Q: The target is a DUF6922 domain-containing protein from Sphingobacteriaceae, with this sequence: MIHKVSRPDLPKVLFWDFDFDRLDWHRSYRTIIERVLDKGSPSEWEEMIRFYGRENVIEALKKNITYLSDMTMEAVCKYFQLSKEMLKCYTKKQSGQGHWH
The binder is an antibody Fv, VH and VL, each numbered sequentially, and the first parent sequence is: VH: EVQLQESGPSLVKPSQTLSLTCSVTGDSSTSSGRSWIRKFPGNKLEYMGYIDDDGDTYYHPSLKSRISITRDTSKNQHYLQLSSVTTEDTATYYCANISFDYWGEGTLVTVSA VL: DIVLTQSPATLSVTPGDSVSLSCRASQSVGRFLHWYQQKSHESPRLLIKYADELMSGIPSRFSGSGSGTDFTLSINSVETEDFGMYFCQQTRQPPATFGGGTKLEIK

Backbone model:
Amino acid sequence: MIHKVSRPDLPKVLFWDFDFDRLDWHRSYRTIIERVLDKGSPSEWEEMIRFYGRENVIEALKKNITYLSDMTMEAVCKYFQLSKEMLKCYTKKQSGQGHWH
Amino acid sequence: EVQLQESGPSLVKPSQTLSLTCSVTGDSSTSSGRSWIRKFPGNKLEYMGYIDDDGDTYYHPSLKSRISITRDTSKNQHYLQLSSVTTEDTATYYCANISFDYWGEGTLVTVSA
Amino acid sequence: DIVLTQSPATLSVTPGDSVSLSCRASQSVGRFLHWYQQKSHESPRLLIKYADELMSGIPSRFSGSGSGTDFTLSINSVETEDFGMYFCQQTRQPPATFGGGTKLEIK
């Protein structure tokens, strides 16, 4: 690629609480993915996936994304064809909800 | 190093308009957008709204009819106006960058007859 | 608006004690929960962003945990400079909202 696009085409209002023009889209990927999965439209999901790459988003879901709501978790599993047990947020939720002593 | 500072009258009469300025000093801020927050007696913090780099604003719904947040980019200043004030608007007013990393020192505004 | 409820309202401790401050959200805020310290006559100071990310320059005795609706700020071995107010804040959606605060005071 001669010149890499520096940021995804996502609306500023989705990131109202970020310093948007100085956001490091690569270093902050965890928080950005969490925000887009939580609040983004289907087209905004597609743009996020285009920017980071599908495999990188799946890897983040497996290893780095520690929270998604139940509804978002179901949508993610359907969209990416993953089981809940593959998601970091699911395994963390199960350990937090256990009566393990 | 970025520093924010609020300025304006410390005493405002009921029904008047409260007007505050947020100034920045030091190097360029990490953001040209600003949020305004106030702290009431009794330690209750209320988010009031923001203005972003493009000049687009958001106002808390409870304040929307009385609030105006504006800026002058040539002076690197941001402004808060709150109209039709009552004694319930007595608070310490803060400006902050939009990501809340930097806060001003705050300025107490008392609304009293 | 998302309501944040902090407990306890006041903690009276001796320096060296370890403490935990609670913040509960009325609906999920994910990890978009932040912690501030405010000492008398000072502006709020951001301690922790995104539930558990310690800000640069903040002592390592501070830590945050939680996600969704239940969050904790922990201070390991309280120092005398730690006394003051602690607020949680959510930024999952506008308007940003703050908890009522916990006062950490010397016993």
Every structure and every binding outcome discussed here is a computed prediction, not a measurement.
Start with CDR-L3. VL Thr91 sits against the target's Trp16 and Asp17, hydrogen-bonds to Asp17, and uses its backbone to hydrogen-bond to the target's Arg35. Is VL T91S something I'd regret ordering, binding-wise?

A: Probably; predicted binding gets much worse. Yet Ser91 keeps every contact Thr91 had. The one listed loss is elsewhere, where VH Tyr50 no longer rests against Trp16. Serine is threonine without a methyl group, a small change, and the contacts don't explain so large a drop. The parent sequence stays as it was.

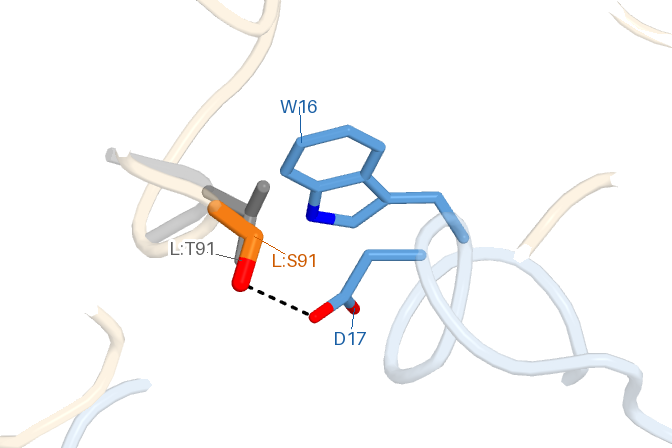
VL T91S beside the target's Trp16 and Asp17, with the old side chain in gray, the new one in orange and the target's residues in blue. The close-ups each come from a single predicted structure, whose polar contacts are dashed; the description keeps to bonds found in a majority of the models.

Q: Two positions along the same loop, VL Gln93 hydrogen-bonds to the target's Lys39. In a hypothetical where the parent sequence acquires VL Q93E, which direction would binding move?

A: Downward, most likely, and by a large margin in the predictions. On paper the mutation looks sensible, because Glu93 forms a salt bridge with Lys39 in place of a neutral hydrogen bond. VL Phe32 also gains contact with the target's Glu34, while VL Arg31 loses its contact with Arg30. Nothing in that exchange accounts for the size of the fall. What it does show is that a matched charge pair is no guarantee of a better prediction. The mutation is not kept.

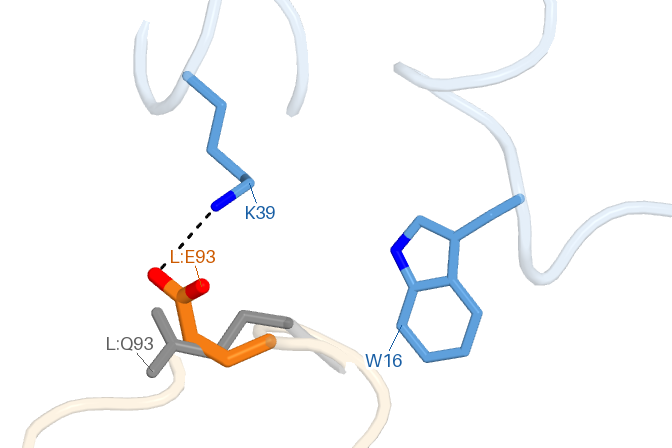
VL Q93E near the target's Trp16 and Lys39.

Q: Next door is VL Arg92. It forms a salt bridge with the target's Asp38 and lies along Lys39, although the two positive charges are close together. How would you characterise the impact of VL R92H on the bound state?

A: The bound state is predicted to be strongly destabilised. His92 still lies against Lys39 and makes a backbone hydrogen bond to it, but the salt bridge with Asp38 is gone. VL Gln93 also loses its hydrogen bond to Lys39, and VL Arg31 its contact with Arg30. A new salt bridge between VH Asp52 and the target's Lys12 doesn't make up for this. The likely reason is charge: arginine is reliably positive and suits Asp38, while histidine is mostly neutral at ordinary pH. Arg92 stays.

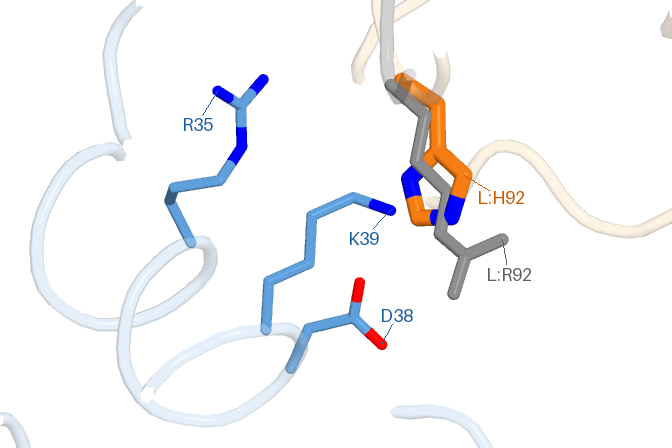
VL R92H near the target's Arg35, Asp38 and Lys39.

Q: Now a double mutant, VH S31V/VL F32D. VH Ser31, in CDR-H1, has no steady contact with the target. VL Phe32, in CDR-L1, lies against the target's helix residues Thr31 and Arg35. What's the effect on binding to the target?

A: Negative, and heavily so, as predicted. The model can't place this mutant on the target with any confidence, so there are no new contacts to interpret. Aspartate could in principle attract Arg35, but it gives up the broad nonpolar ring that phenylalanine lays on the helix, which is a plausible cause. Since the two mutations came together, the blame can't be divided with certainty. Neither is carried forward.

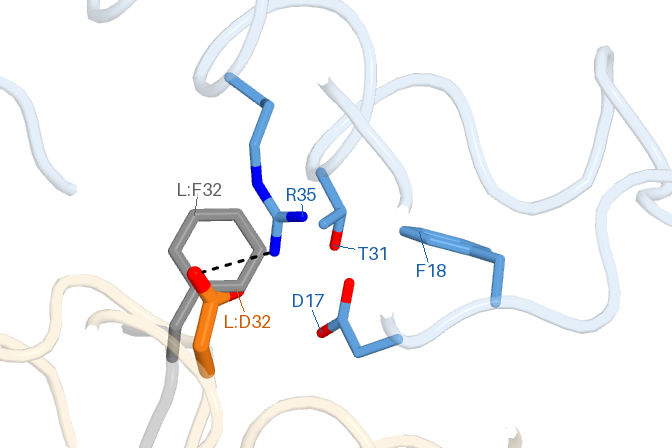
VL F32D from the double mutant, near the target's Asp17, Phe18, Thr31 and Arg35.

Q: I'm planning to introduce VH D53S/VL T91S. VH Asp53, in CDR-H2, sits close to the target's Asp21, negative beside negative. VL Thr91 has the contacts we began with: Trp16, Asp17 and, through its backbone, Arg35. What happens to binding?

A: Binding is predicted to increase, a plain gain. VH Ser53 now hydrogen-bonds to Asp21, and VH Asp52 and Asp56 both form salt bridges with Lys12. VL Ser91 again keeps all of threonine's contacts. Some contacts do go: VH Tyr50 with Trp16, VL Arg31's hydrogen bond to Thr31, and VL Gln93's to Lys39.

Replacing a repelling charge with a small polar group is a reasonable explanation. VL T91S alone was predicted to do harm, so D53S looks the likelier source of the gain, but D53S was never tried alone and the pair may depend on each other. Both mutations join the parent sequence.

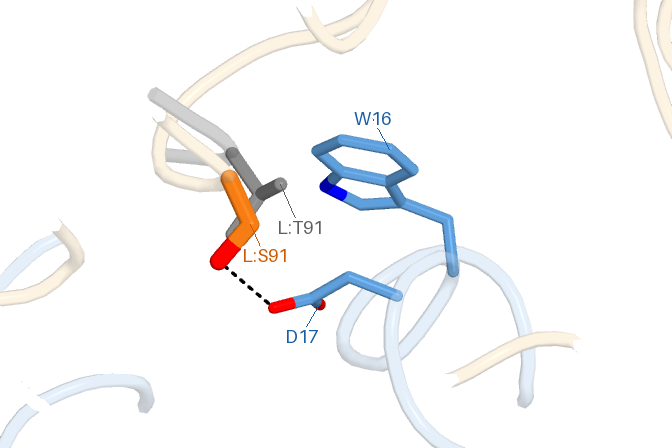
VL T91S from the double mutant, near the target's Trp16 and Asp17.

Q: From that new parent, take VL G30T/F32L. Both residues are in CDR-L1. Gly30 only grazes the target's Tyr67, and Phe32 lies against Arg35. Does the pair hurt the binder's binding?

A: Yes, it is predicted to hurt binding badly. Again the model offers no trustworthy placement, so the new side chains have no contacts to read. Leucine is nonpolar like phenylalanine but lacks the flat aromatic ring, which may matter against Arg35. Whether Thr30 adds to the damage can't be told from this mutant. The parent sequence keeps Gly30 and Phe32.

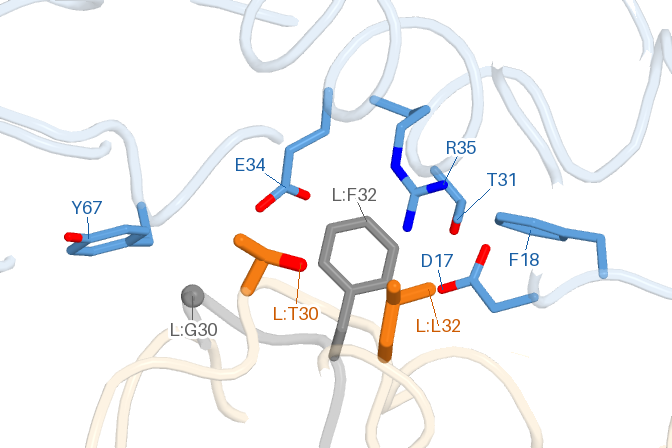
VL G30T/F32L near the target's Asp17, Phe18, Thr31, Glu34, Arg35 and Tyr67.

Q: Then VL Gly30 by itself. It has no side chain and makes only that slight contact with Tyr67. Is VL G30N something I'd regret ordering, binding-wise?

A: No, it is predicted to improve binding, another plain gain. Asn30 hydrogen-bonds to the target's Asp38 and settles against Tyr67. The probable reason is simple: a polar side chain now reaches a polar partner where glycine had nothing to offer. This was a single mutation, so the gain belongs to it. VL G30N joins VH D53S and VL T91S in the parent sequence.

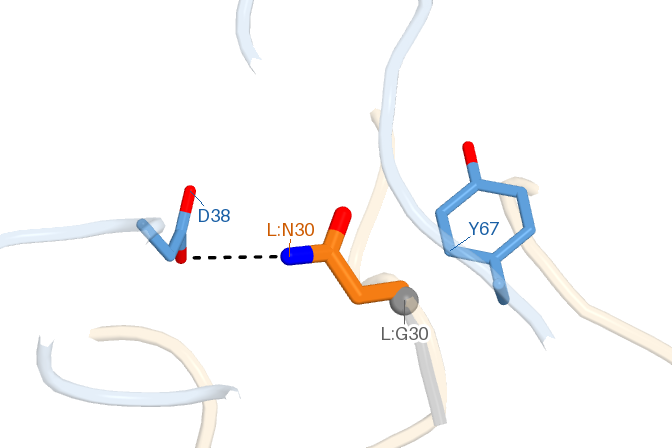
VL G30N near the target's Asp38 and Tyr67.

Q: Another pair is VH D27W/VL A96L. VH Asp27, in CDR-H1, has no steady contact with the target, and VL Ala96, in CDR-L3, rests against Trp16. In a hypothetical where the parent sequence acquires both, which direction would binding move?

A: Downward, most likely, with a large predicted loss. VH Trp27 still finds no steady contact. VL Leu96 stays against Trp16, and the side chain of VH Tyr50 gains a hydrogen bond to Trp16's backbone. Meanwhile VL Ser91 loses its contact with Trp16, and VL Phe32 loses Thr31. Leucine's extra bulk may disturb its neighbours, but the bulky tryptophan arrived at the same time, so the cause remains open. Neither mutation is kept.

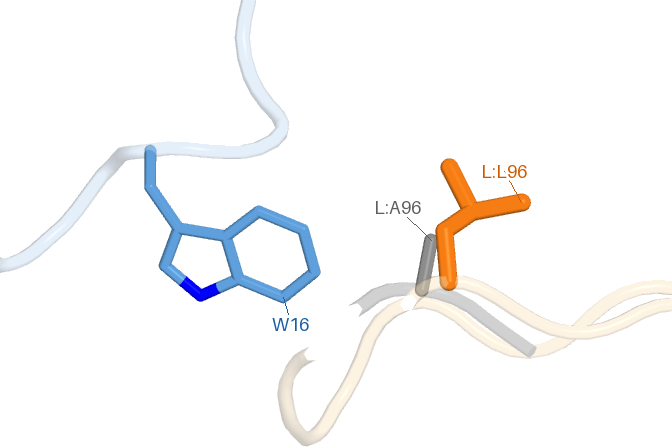
VL A96L from the double mutant, beside the target's Trp16.

Q: Back to VL position 91, now serine. It touches Trp16 and Asp17, hydrogen-bonds to Asp17, and makes the backbone hydrogen bond to Arg35. How would you characterise the impact of VL S91G on the bound state?

A: The bound state is predicted to be essentially unaltered. Gly91 loses the contacts with Trp16 and Asp17 but keeps the backbone hydrogen bond to Arg35. VL Phe32 also loses its contact with Thr31. The inference is that, in this parent, serine's small side chain adds little to predicted binding. With no gain to carry forward, Ser91 remains.

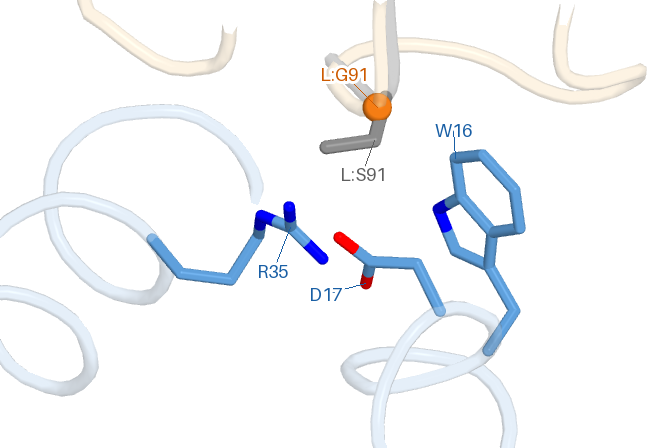
VL S91G near the target's Trp16, Asp17 and Arg35.

Q: VL Arg31, in CDR-L1, forms a salt bridge with the target's Glu34 and lies against Tyr67, though it also sits near the positive Arg30. What's the effect of VL R31Y on binding to the target?

A: Negative, by a large predicted margin. Tyr31 is hardly short of contacts: it touches Glu34, Thr66 and Tyr67, and hydrogen-bonds to Thr66. But it carries no positive charge, so the salt bridge with Glu34 disappears, and that is the likely reason. VL Phe32 also loses its contact with Glu34. Arg31 stays.

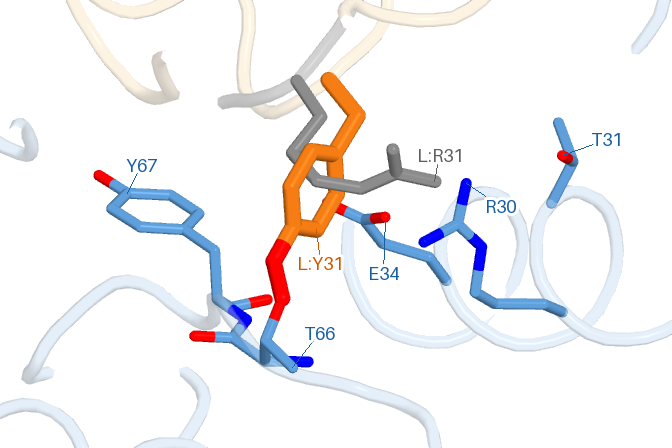
VL R31Y near the target's Arg30, Thr31, Glu34, Thr66 and Tyr67.

Q: I'm planning to introduce VH D54W/VL N30M. VH Asp54, in CDR-H2, forms a salt bridge with Lys12 while sitting close to the like-charged Asp21. VL Asn30 has its hydrogen bond to Asp38 and its contact with Tyr67. What happens to binding?

A: Binding is predicted to decrease sharply. The model has no reliable placement for this mutant, so no new contacts can be described. Tryptophan can't replace aspartate's charge opposite Lys12, and methionine is a poor substitute for asparagine's hydrogen bonding. Either loss could contribute, and the pair doesn't separate them. The parent sequence is unchanged.

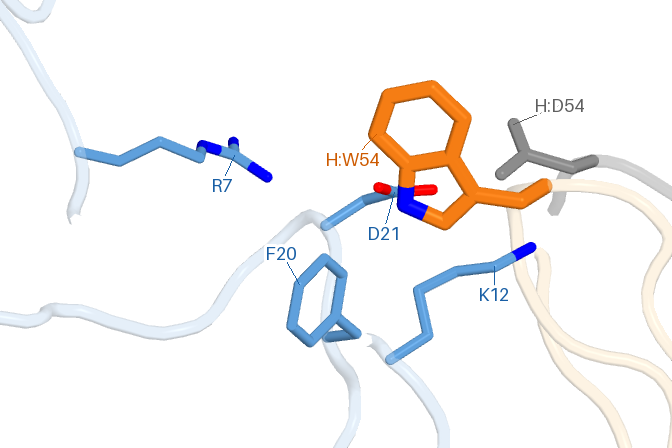
VH D54W from the double mutant, laid onto the parent's pose near the target's Arg7, Lys12, Phe20 and Asp21.

Q: VH Ser29, in CDR-H1, makes only a glancing contact with the target's Arg22. Does VH S29I hurt the binder's binding?

A: No, predicted binding is essentially unchanged. Ile29 has no steady contact with the target. The only other listed change is that VH Asp54 is no longer so close to Asp21. A residue that contributed so little at the interface plausibly has little to lose. Ser29 is retained.

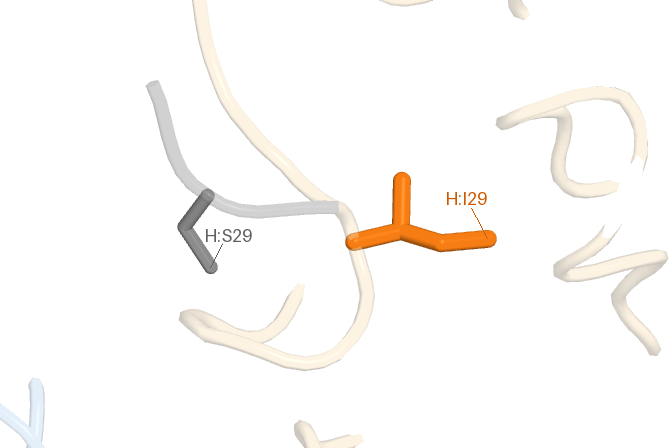
VH S29I, with the old binder laid onto the new pose and no target residue close enough to be drawn.

Q: Return to VL Phe32, which in this parent lies against Thr31, Glu34 and Arg35. Is VL F32H something I'd regret ordering, binding-wise?

A: Probably; predicted binding gets much worse. His32 hydrogen-bonds to Glu34 but loses phenylalanine's contacts along the helix. VL Arg31 also loses its salt bridge with Glu34, and VL Ser91 its backbone hydrogen bond to Arg35. VH Ile98 gains contact with Asp19, which doesn't compensate. Histidine is aromatic too, but smaller and more polar, so the site seems to need a large nonpolar ring. Phe32 stays.

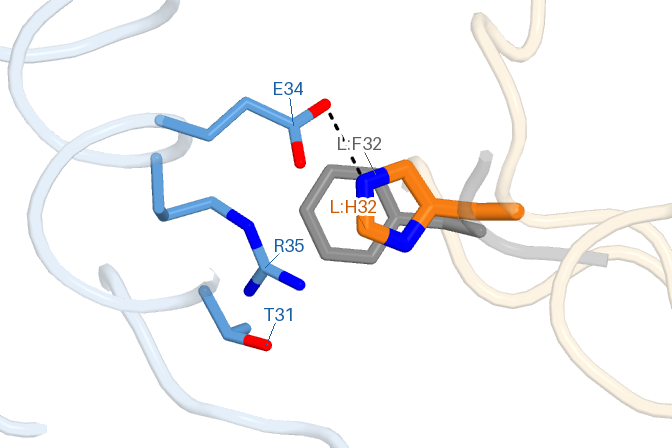
VL F32H near the target's Thr31, Glu34 and Arg35.

Q: What about VH S29T/Y102T? VH Ser29 and VH Tyr102, the latter in CDR-H3, each make only slight contact with Arg22. In a hypothetical where the parent sequence acquires both, which direction would binding move?

A: Probably nowhere; it is predicted to stay flat. Thr29 keeps the same faint contact with Arg22, and Thr102 has no steady one. Both positions appear to lie at the edge of the interface, where little depends on the side chain. The mutations are not adopted.

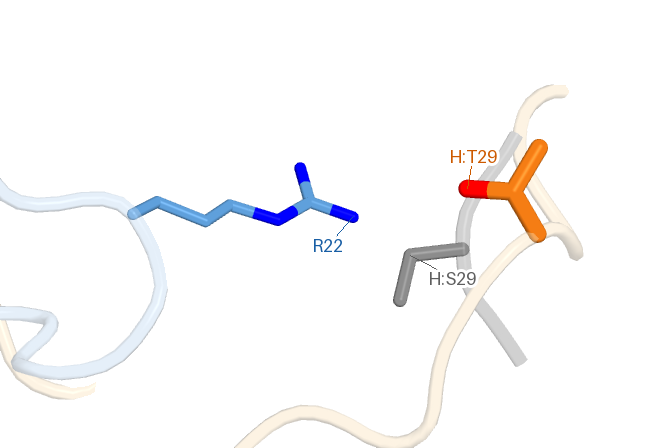
VH S29T from the double mutant, near the target's Arg22.

Q: And VL F32L alone, now with Asn30 beside it? Phe32 still lies against Thr31, Glu34 and Arg35. How would you characterise its impact on the bound state?

A: The bound state is predicted to be strongly destabilised. The model can't settle on a placement, so there are no contacts to list for Leu32. This time the loss belongs to leucine alone. It is nonpolar but not aromatic, which again suggests that Phe32's ring matters. Phe32 is kept.

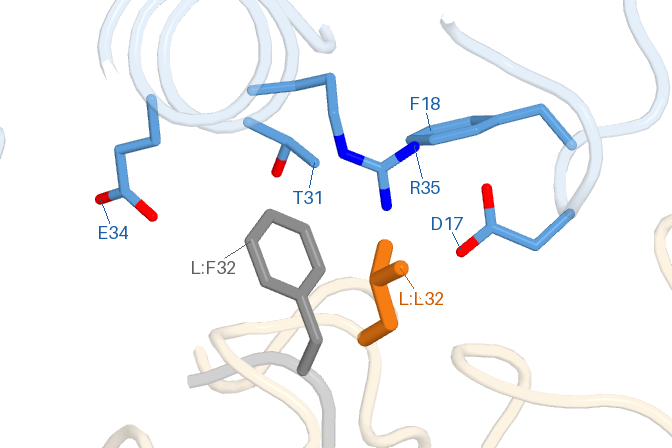
VL F32L near the target's Asp17, Phe18, Thr31, Glu34 and Arg35.

Q: Which design stands at the end?

A: The parent sequence carrying VH D53S, VL T91S and VL G30N, which is predicted to bind far better than the starting design: VH: EVQLQESGPSLVKPSQTLSLTCSVTGDSSTSSGRSWIRKFPGNKLEYMGYIDSDGDTYYHPSLKSRISITRDTSKNQHYLQLSSVTTEDTATYYCANISFDYWGEGTLVTVSA VL: DIVLTQSPATLSVTPGDSVSLSCRASQSVNRFLHWYQQKSHESPRLLIKYADELMSGIPSRFSGSGSGTDFTLSINSVETEDFGMYFCQQSRQPPATFGGGTKLEIK

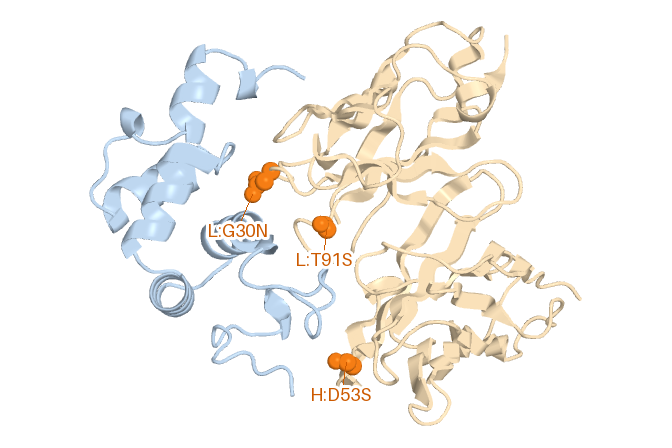
The whole final complex, with the target in pale blue, the binder in pale orange, and VH Ser53, VL Asn30 and VL Ser91 as orange spheres.

Q: So what does this target want from a binder?

A: The predictions favor a light chain that grips the helix running from Arg30 to Lys39. VL 32 should be phenylalanine: leucine and histidine each fail alone, and aspartate fails in a pair. VL 31 and 92 should be arginine, facing Glu34 and Asp38; tyrosine and histidine, respectively, cost a great deal. VL 30 favors asparagine over glycine, while threonine and methionine there were seen only in poor pairs. VL 93 is best left as glutamine, though the contacts don't say why glutamate does badly.

Around Trp16, small residues serve well at VL 91 and 96. Serine and glycine are equivalent at 91 in the later parent, but serine did badly alone in the starting design, so context matters. The case against leucine at 96 is clouded by its partner mutation.

On the heavy chain, acidic residues at VH 52, 54 and 56 suit Lys12, though only 54 was changed, and only in a pair. Near Asp21, a small polar serine at VH 53 looks preferable to another negative charge, though that gain came with VL T91S. VH 29 tolerates change but offers little to gain.

Above all, avoid giving up the light chain's aromatic ring or its two arginines for side chains that merely make other contacts.